Tuning a nanobody against 3-dehydroquinate dehydratase

The target is 3-dehydroquinate dehydratase from Carnobacterium, an enzyme of the shikimate pathway.

Target sequence: MKIVIINGPNLNFLGTREPEIYGTQTLEEIESKIQKYAETQEVDCSFFQSNSEGELIDRIQQAHMDKADGIVLNPAAYTHYSYAIHDAVKSIMIPTVEVHLSAIHARESFRKESVIASACIGQISGFGPTGYLLAIHALKEVIK

Starting nanobody: EVQLVESGGGLVQAGGSLRLSCVASGITLELAEMAWYRQPPGNERDWVATIVGDLTDYADSVKGRFTVSRDNAKNTLYLQMNSLEPEDTATYYCWDYDLDIWGQGTLVTVSS

Predicted starting complex, target first:
Amino acid sequence: MKIVIINGPNLNFLGTREPEIYGTQTLEEIESKIQKYAETQEVDCSFFQSNSEGELIDRIQQAHMDKADGIVLNPAAYTHYSYAIHDAVKSIMIPTVEVHLSAIHARESFRKESVIASACIGQISGFGPTGYLLAIHALKEVIK
Amino acid sequence: EVQLVESGGGLVQAGGSLRLSCVASGITLELAEMAWYRQPPGNERDWVATIVGDLTDYADSVKGRFTVSRDNAKNTLYLQMNSLEPEDTATYYCWDYDLDIWGQGTLVTVSS
Repeated sequence: MKIVIINGPNLNFLGTREPEIYGTQTLEEIESKIQKYAETQEVDCSFFQSNSEGELIDRIQQAHMDKADGIVLNPAAYTHYSYAIHDAVKSIMIPTVEVHLSAIHARESFRKESVIASACIGQISGFGPTGYLLAIHALKEVIK
Repeated sequence: EVQLVESGGGLVQAGGSLRLSCVASGITLELAEMAWYRQPPGNERDWVATIVGDLTDYADSVKGRFTVSRDNAKNTLYLQMNSLEPEDTATYYCWDYDLDIWGQGTLVTVSS
């Protein structure tokens, strides 16, 4: 089973030096945790991060060409306005779970909503890095 | 490394104006979902304003008085606060939604 983990803008800076904070995880540390969990689930994961909308779209389309079984997508700021990413996810017909580290469902106005979510099979928010592990589990249940 | 540093707080009389700044390092604010929050003394943090891409929104209590904006060349987020009232007294924070990172805050005190 092949799952692609795709992270949007600025997520490459997760956990990089906060003057007074312990326990904040880097993207590399999060990816290592995901990889370890994926191995226990017999899942082959690949990772991609970009600040470019076009590169994110290209990677989503490449998942189709690579015959990936699932996608875990954290679109970052593009969540609220990138209809292009929405259309890319919808067009390839690969089961996709949208992930956010922080909770979005109790937010104000347009921040409660994702323009990408309707192309995804589900959305997980508010569980920090664990959300990626939950998304892999959800994909594994759906793809069976 | 990622840091958010607020500045521009201070003491101001009711009806006055202040502009708060949030200087970001280690991220590109143009690509970020950013918000201003405030914490009145002895109270919880309250949402003030959000900016992402070209989208902005405001809490009802500040609509028409506060404006959020961003200078991409300086990688700086602003909050222009006009017609200030004593109930606007709070520590003001900028926040990055996707990274869950807060600044240290800047104190605004509005005297009657």

Numbering runs sequentially along each chain, with no antibody scheme. The site combines target loops, which carry N10, F13, R17 and R107, with helical residues such as A77, H80, F110 and R111. All structures and binding effects here are model predictions, not experimental findings. Mutations are always in the binder, and each variant is built on and compared with the best design so far.

1. If the binder is given L31T, V52I and D98E, it is predicted to bind worse. Originally L31 in CDR1 rests on target N51, V52 in CDR2 nestles among target A77, H80, Y81 and F110, and D98 in CDR3 hydrogen-bonds to the target A77 backbone. The variant cannot be placed reliably, and no single mutation can be blamed.

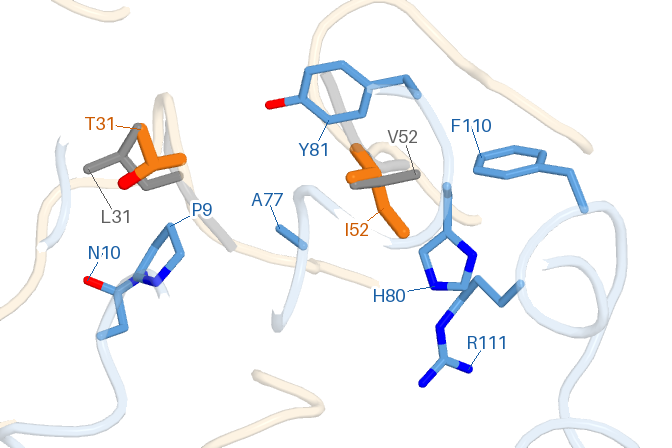
V52I and L31T near target N10, H80 and F110, with old side chains gray, new ones orange and target residues blue. In every panel, a dashed line is a polar contact in that particular model; the discussion ignores those that don't recur across predictions.

2. Per the model, V52N, Y97I and L99F move predicted binding downward. In CDR3, Y97 had lain against target S102 and R107, and L99 against target L11 and L14. No dependable pose emerges. Putting a polar amide among the rings around position 52 may be costly, but either CDR3 mutation could also be responsible.

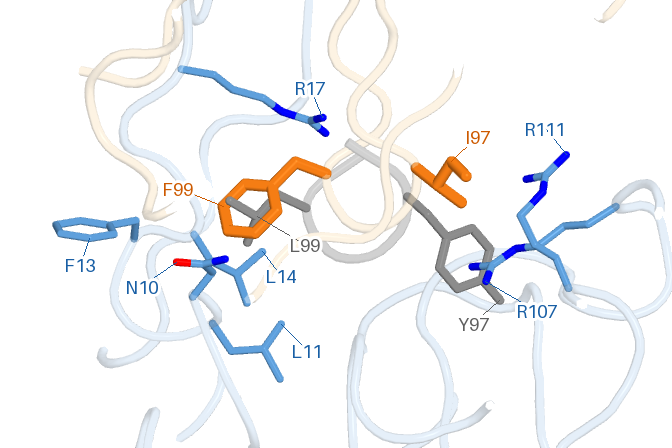
L99F and Y97I near target L11, L14 and R107.

3. All told, the L55V, Y97V and D98L variant is predicted to bind no differently. V55 in CDR2 keeps the contact with target F110, while V97 only grazes target R107 and R111. L98 gives up the backbone hydrogen bond but meets target N10, L11 and A76. Gains and losses may cancel, and aspartate is evidently dispensable here.

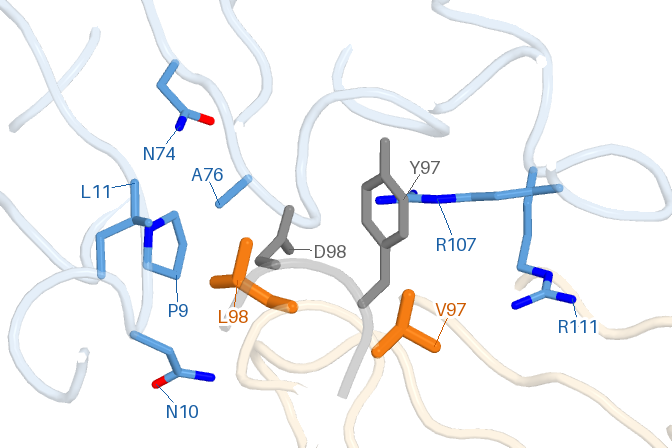
D98L and Y97V near target N10, A76 and R107.

4. Given T50N, the variant is expected to equal the best design so far. In CDR2, T50 leans on target R111. Asparagine keeps that contact, reaches target F110 and hydrogen-bonds to the target E108 backbone. The new bond may merely replace one with water.

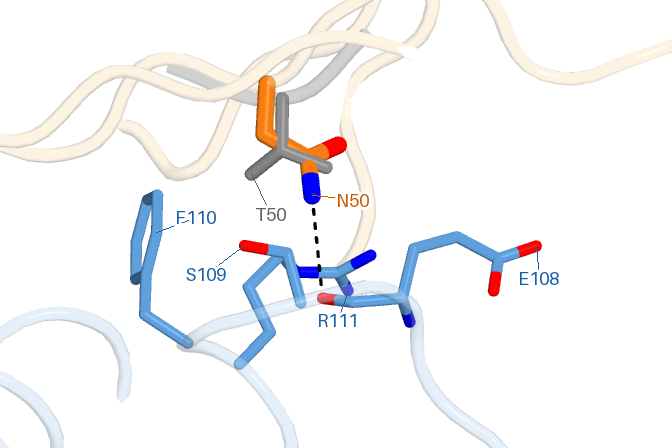
T50N beside target E108, F110 and R111.

5. The T50Q, Y97L and L99Y variant is predicted to bind worse. It lengthens the residue facing target R111, removes the ring beside target R107 and brings a hydroxyl toward target L11 and L14. Its position on the target is uncertain, so these effects cannot be separated.

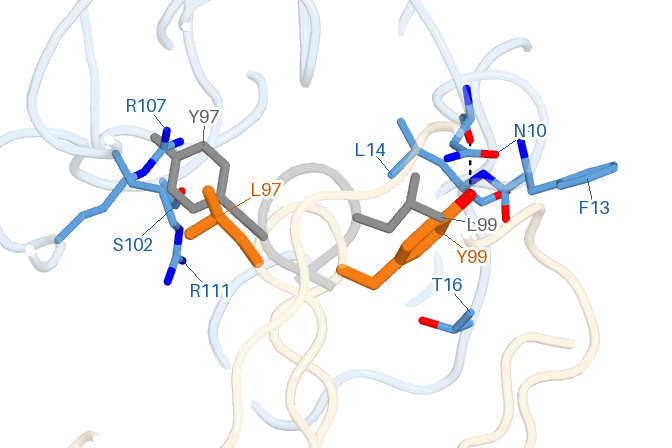
L99Y and Y97L near target F13, L14 and R107.

6. With T28I, A32G and T50N, the binder is expected to bind better, and all three are carried forward. In CDR1, I28 keeps the backbone hydrogen bond to target N10, and G32, like alanine, only brushes target N10 and A77. N50 repeats its contacts from variant 4. Since T50N alone was neutral, the CDR1 mutations probably contribute, though their contacts do not show how.

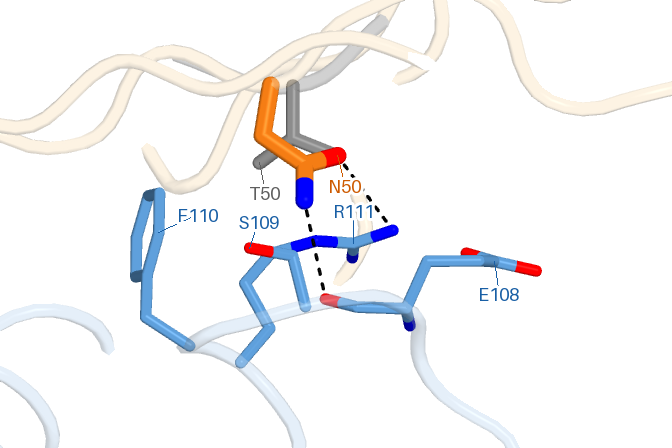
T50N with target E108, S109, F110 and R111.

7. Per the model, L31W lowers predicted binding. L31 now sits against target P9 and N51, and with tryptophan the complex has no trustworthy pose. The large indole ring plausibly needs more room than this spot offers.

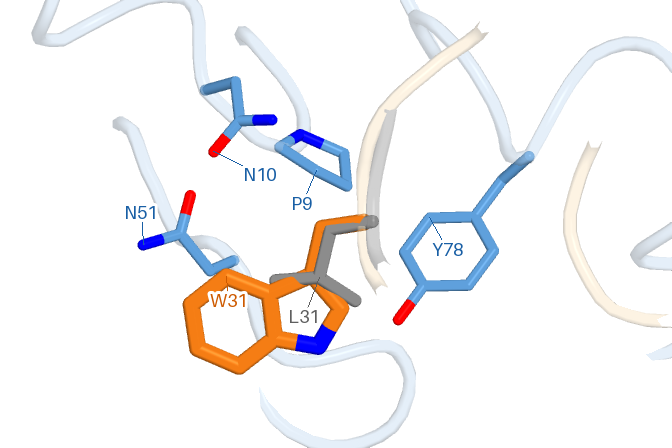
L31W near target P9, N51 and Y78.

8. Overall, the D100L variant is predicted to bind no differently. D100 in CDR3 has no lasting target contact, and leucine only skims target Y22 and S102. A hydrophobic side chain presumably gains little where it buries so little surface.

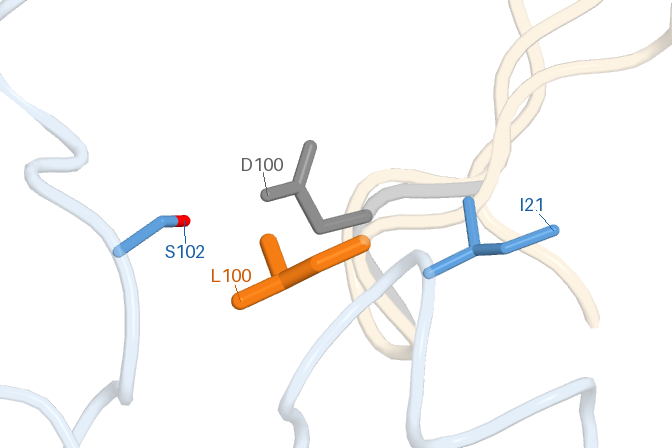
D100L near target I21 and S102.

9. Given E33S, the variant is expected to fall far short of the best design so far. E33 in CDR1 touches target A77, hydrogen-bonds to target H80 and forms salt bridges with target R107 and R111. With serine, the model finds no convincing placement. This isolated mutation suggests that glutamate's reach and negative charge anchor the binder.

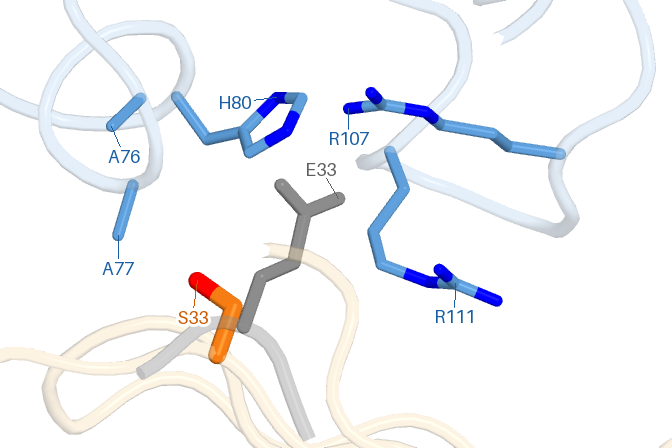
E33S, laid onto the earlier design's pose, near target H80, R107 and R111.

10. The G26L and E33L variant is predicted to bind much worse. G26 in CDR1 had hardly met target F13, and the variant has no reliable pose. Leucine restores bulk at position 33 but cannot pair with arginine, which fits a need for charge, although G26L may also contribute.

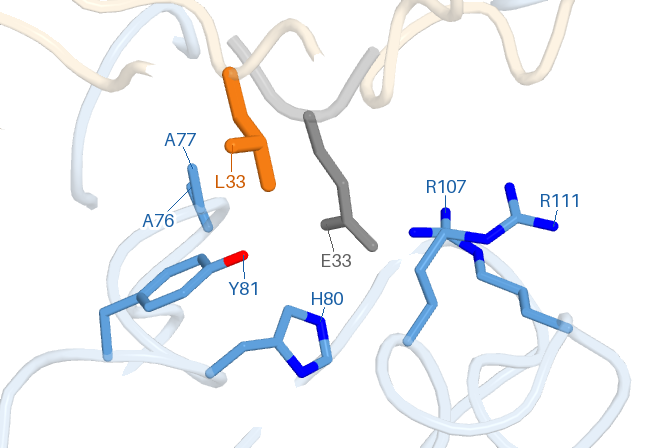
E33L near target H80, R107 and R111.

11. If the binder is given L55I and D100Q, it is expected to bind about the same. L55 contacts target H80, Y81 and F110, whereas isoleucine keeps only F110. Q100 reaches target S102, and framework W102 gains a backbone hydrogen bond to target R17. Both mutated positions appear tolerant, though their effects could offset.

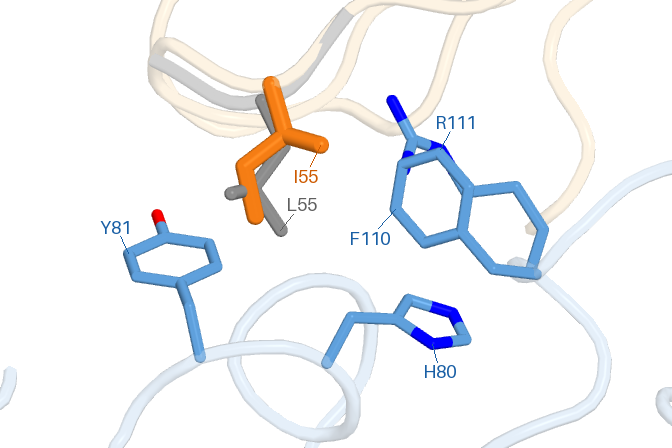
L55I near target H80, Y81 and F110.

12. Per the model, L31V and D98Y move predicted binding sharply upward, and both are kept. V31 holds target P9 and trades target N51 for Y78, while binder I28 picks up N51. D98 had only rested on target A76. Tyrosine lies along target A76, A77 and H80, hydrogen-bonding to H80 and the A76 backbone. A ring with a polar tip seems well suited to this partly polar surface, but the credit belongs to the pair. The gain comes despite binder N50 losing its bond to target E108.

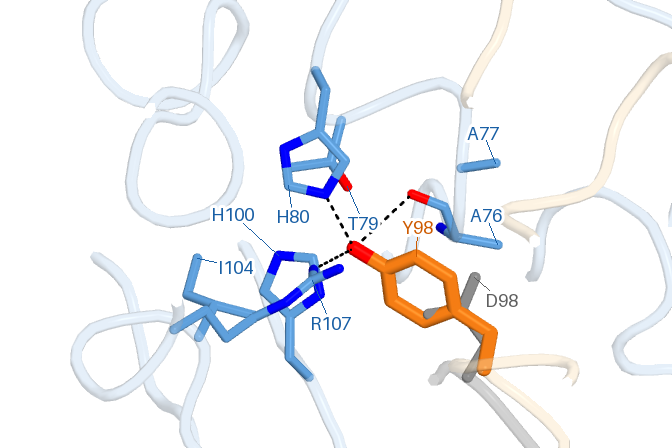
D98Y among target A76, A77, H80 and H100.

13. All told, the E33S and D100L variant is predicted to bind far more weakly. Serine removes the glutamate that bonds to target H80 and R107, and no firm pose remains. D100L was neutral earlier, so E33S is the likely cause, even with Y98 also holding H80.

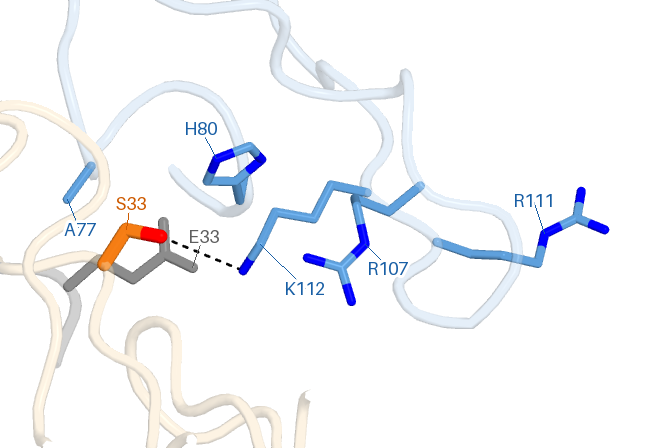
E33S near target H80, R107 and R111.

14. Given G26Q, G32K and Y97W, the variant is expected to fall well below the best design so far. Both glycines had only slight target contact, while Y97 hydrogen-bonded to target S102 and lay against target R107. The binder cannot be placed with confidence. Lysine may crowd the interface and tryptophan lacks the hydroxyl, but no mutation is tested alone.

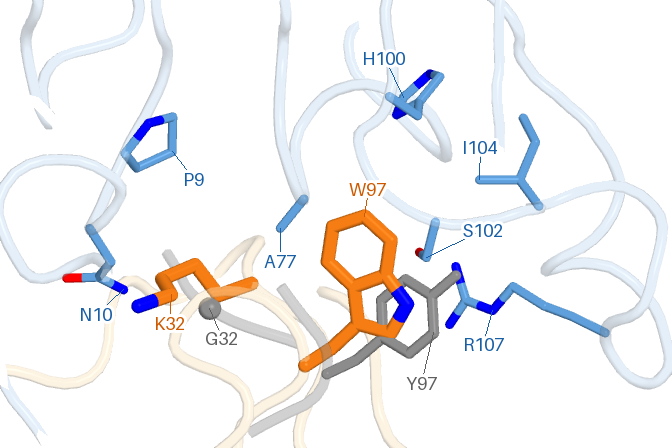
Y97W and G32K, laid onto the earlier design's pose, near target N10, S102 and R107.

15. The I101M variant is predicted to bind better, and it becomes the best design so far. This CDR3 position rests on target R17 before and after. Flexible methionine may follow the arginine's long side chain more closely, but the contacts alone do not explain the gain.

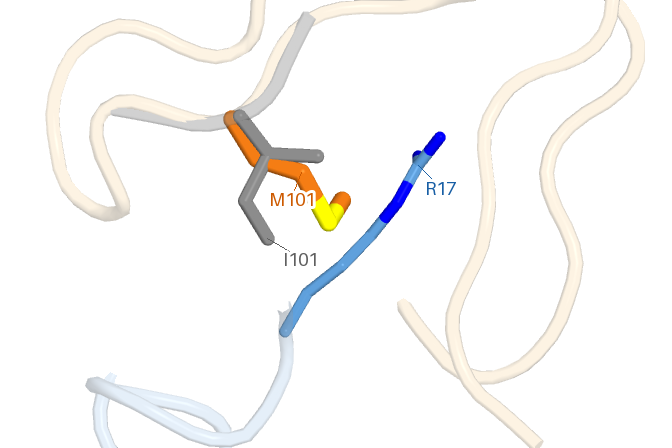
I101M beside target R17.

16. With V31L and L55I, the binder is expected to bind far worse. L31 swaps target Y78 back for N51, and I55 meets target Y81 and F110, where leucine had only skimmed H80 and Y81. Elsewhere, binder I28 loses target N51, Y98 loses target H100, and L99 loses target N10. Because L55I was tolerated in variant 11, the likelier cause is the larger residue at position 31 displacing its neighbors.

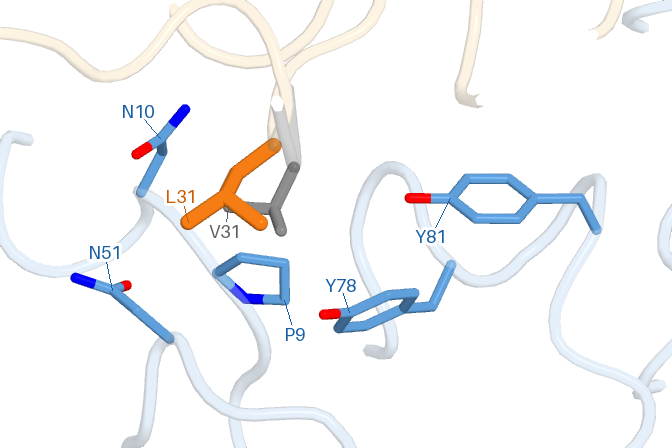
V31L near target P9, N51 and Y78.

The best design overall is variant 15, which carries T28I, L31V, A32G, T50N, D98Y and I101M. It has a confidently modelled interface and is predicted to bind far better than the start.

Final sequence: EVQLVESGGGLVQAGGSLRLSCVASGIILEVGEMAWYRQPPGNERDWVANIVGDLTDYADSVKGRFTVSRDNAKNTLYLQMNSLEPEDTATYYCWDYYLDMWGQGTLVTVSS

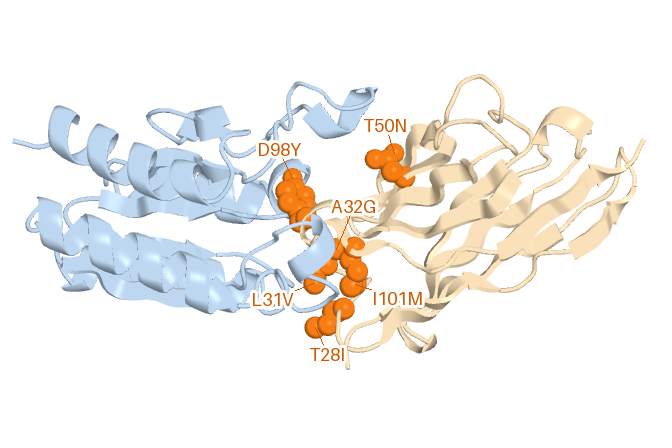
The final complex, with the target pale blue, the binder pale orange and side chains that differ from the start as orange spheres.

For this target, the predictions most clearly favor glutamate at binder position 33, facing target H80 and R107. They also favor the pairing of a compact valine at 31, against target P9 and Y78, with tyrosine at 98, along target A76, A77, H80 and H100. Methionine is preferred to isoleucine at 101, beside target R17.

The remaining support is less well separated: binder I28 holds target N10 through its backbone, V52 fits against target A77, H80 and Y81, Y97 meets target S102 and R107, and L99 covers target N10, F13 and L14. Positions 50, 55 and 100 tolerate some substitutions with no predicted gain. Above all, the predictions argue against removing the acid at 33 or adding bulk at 31.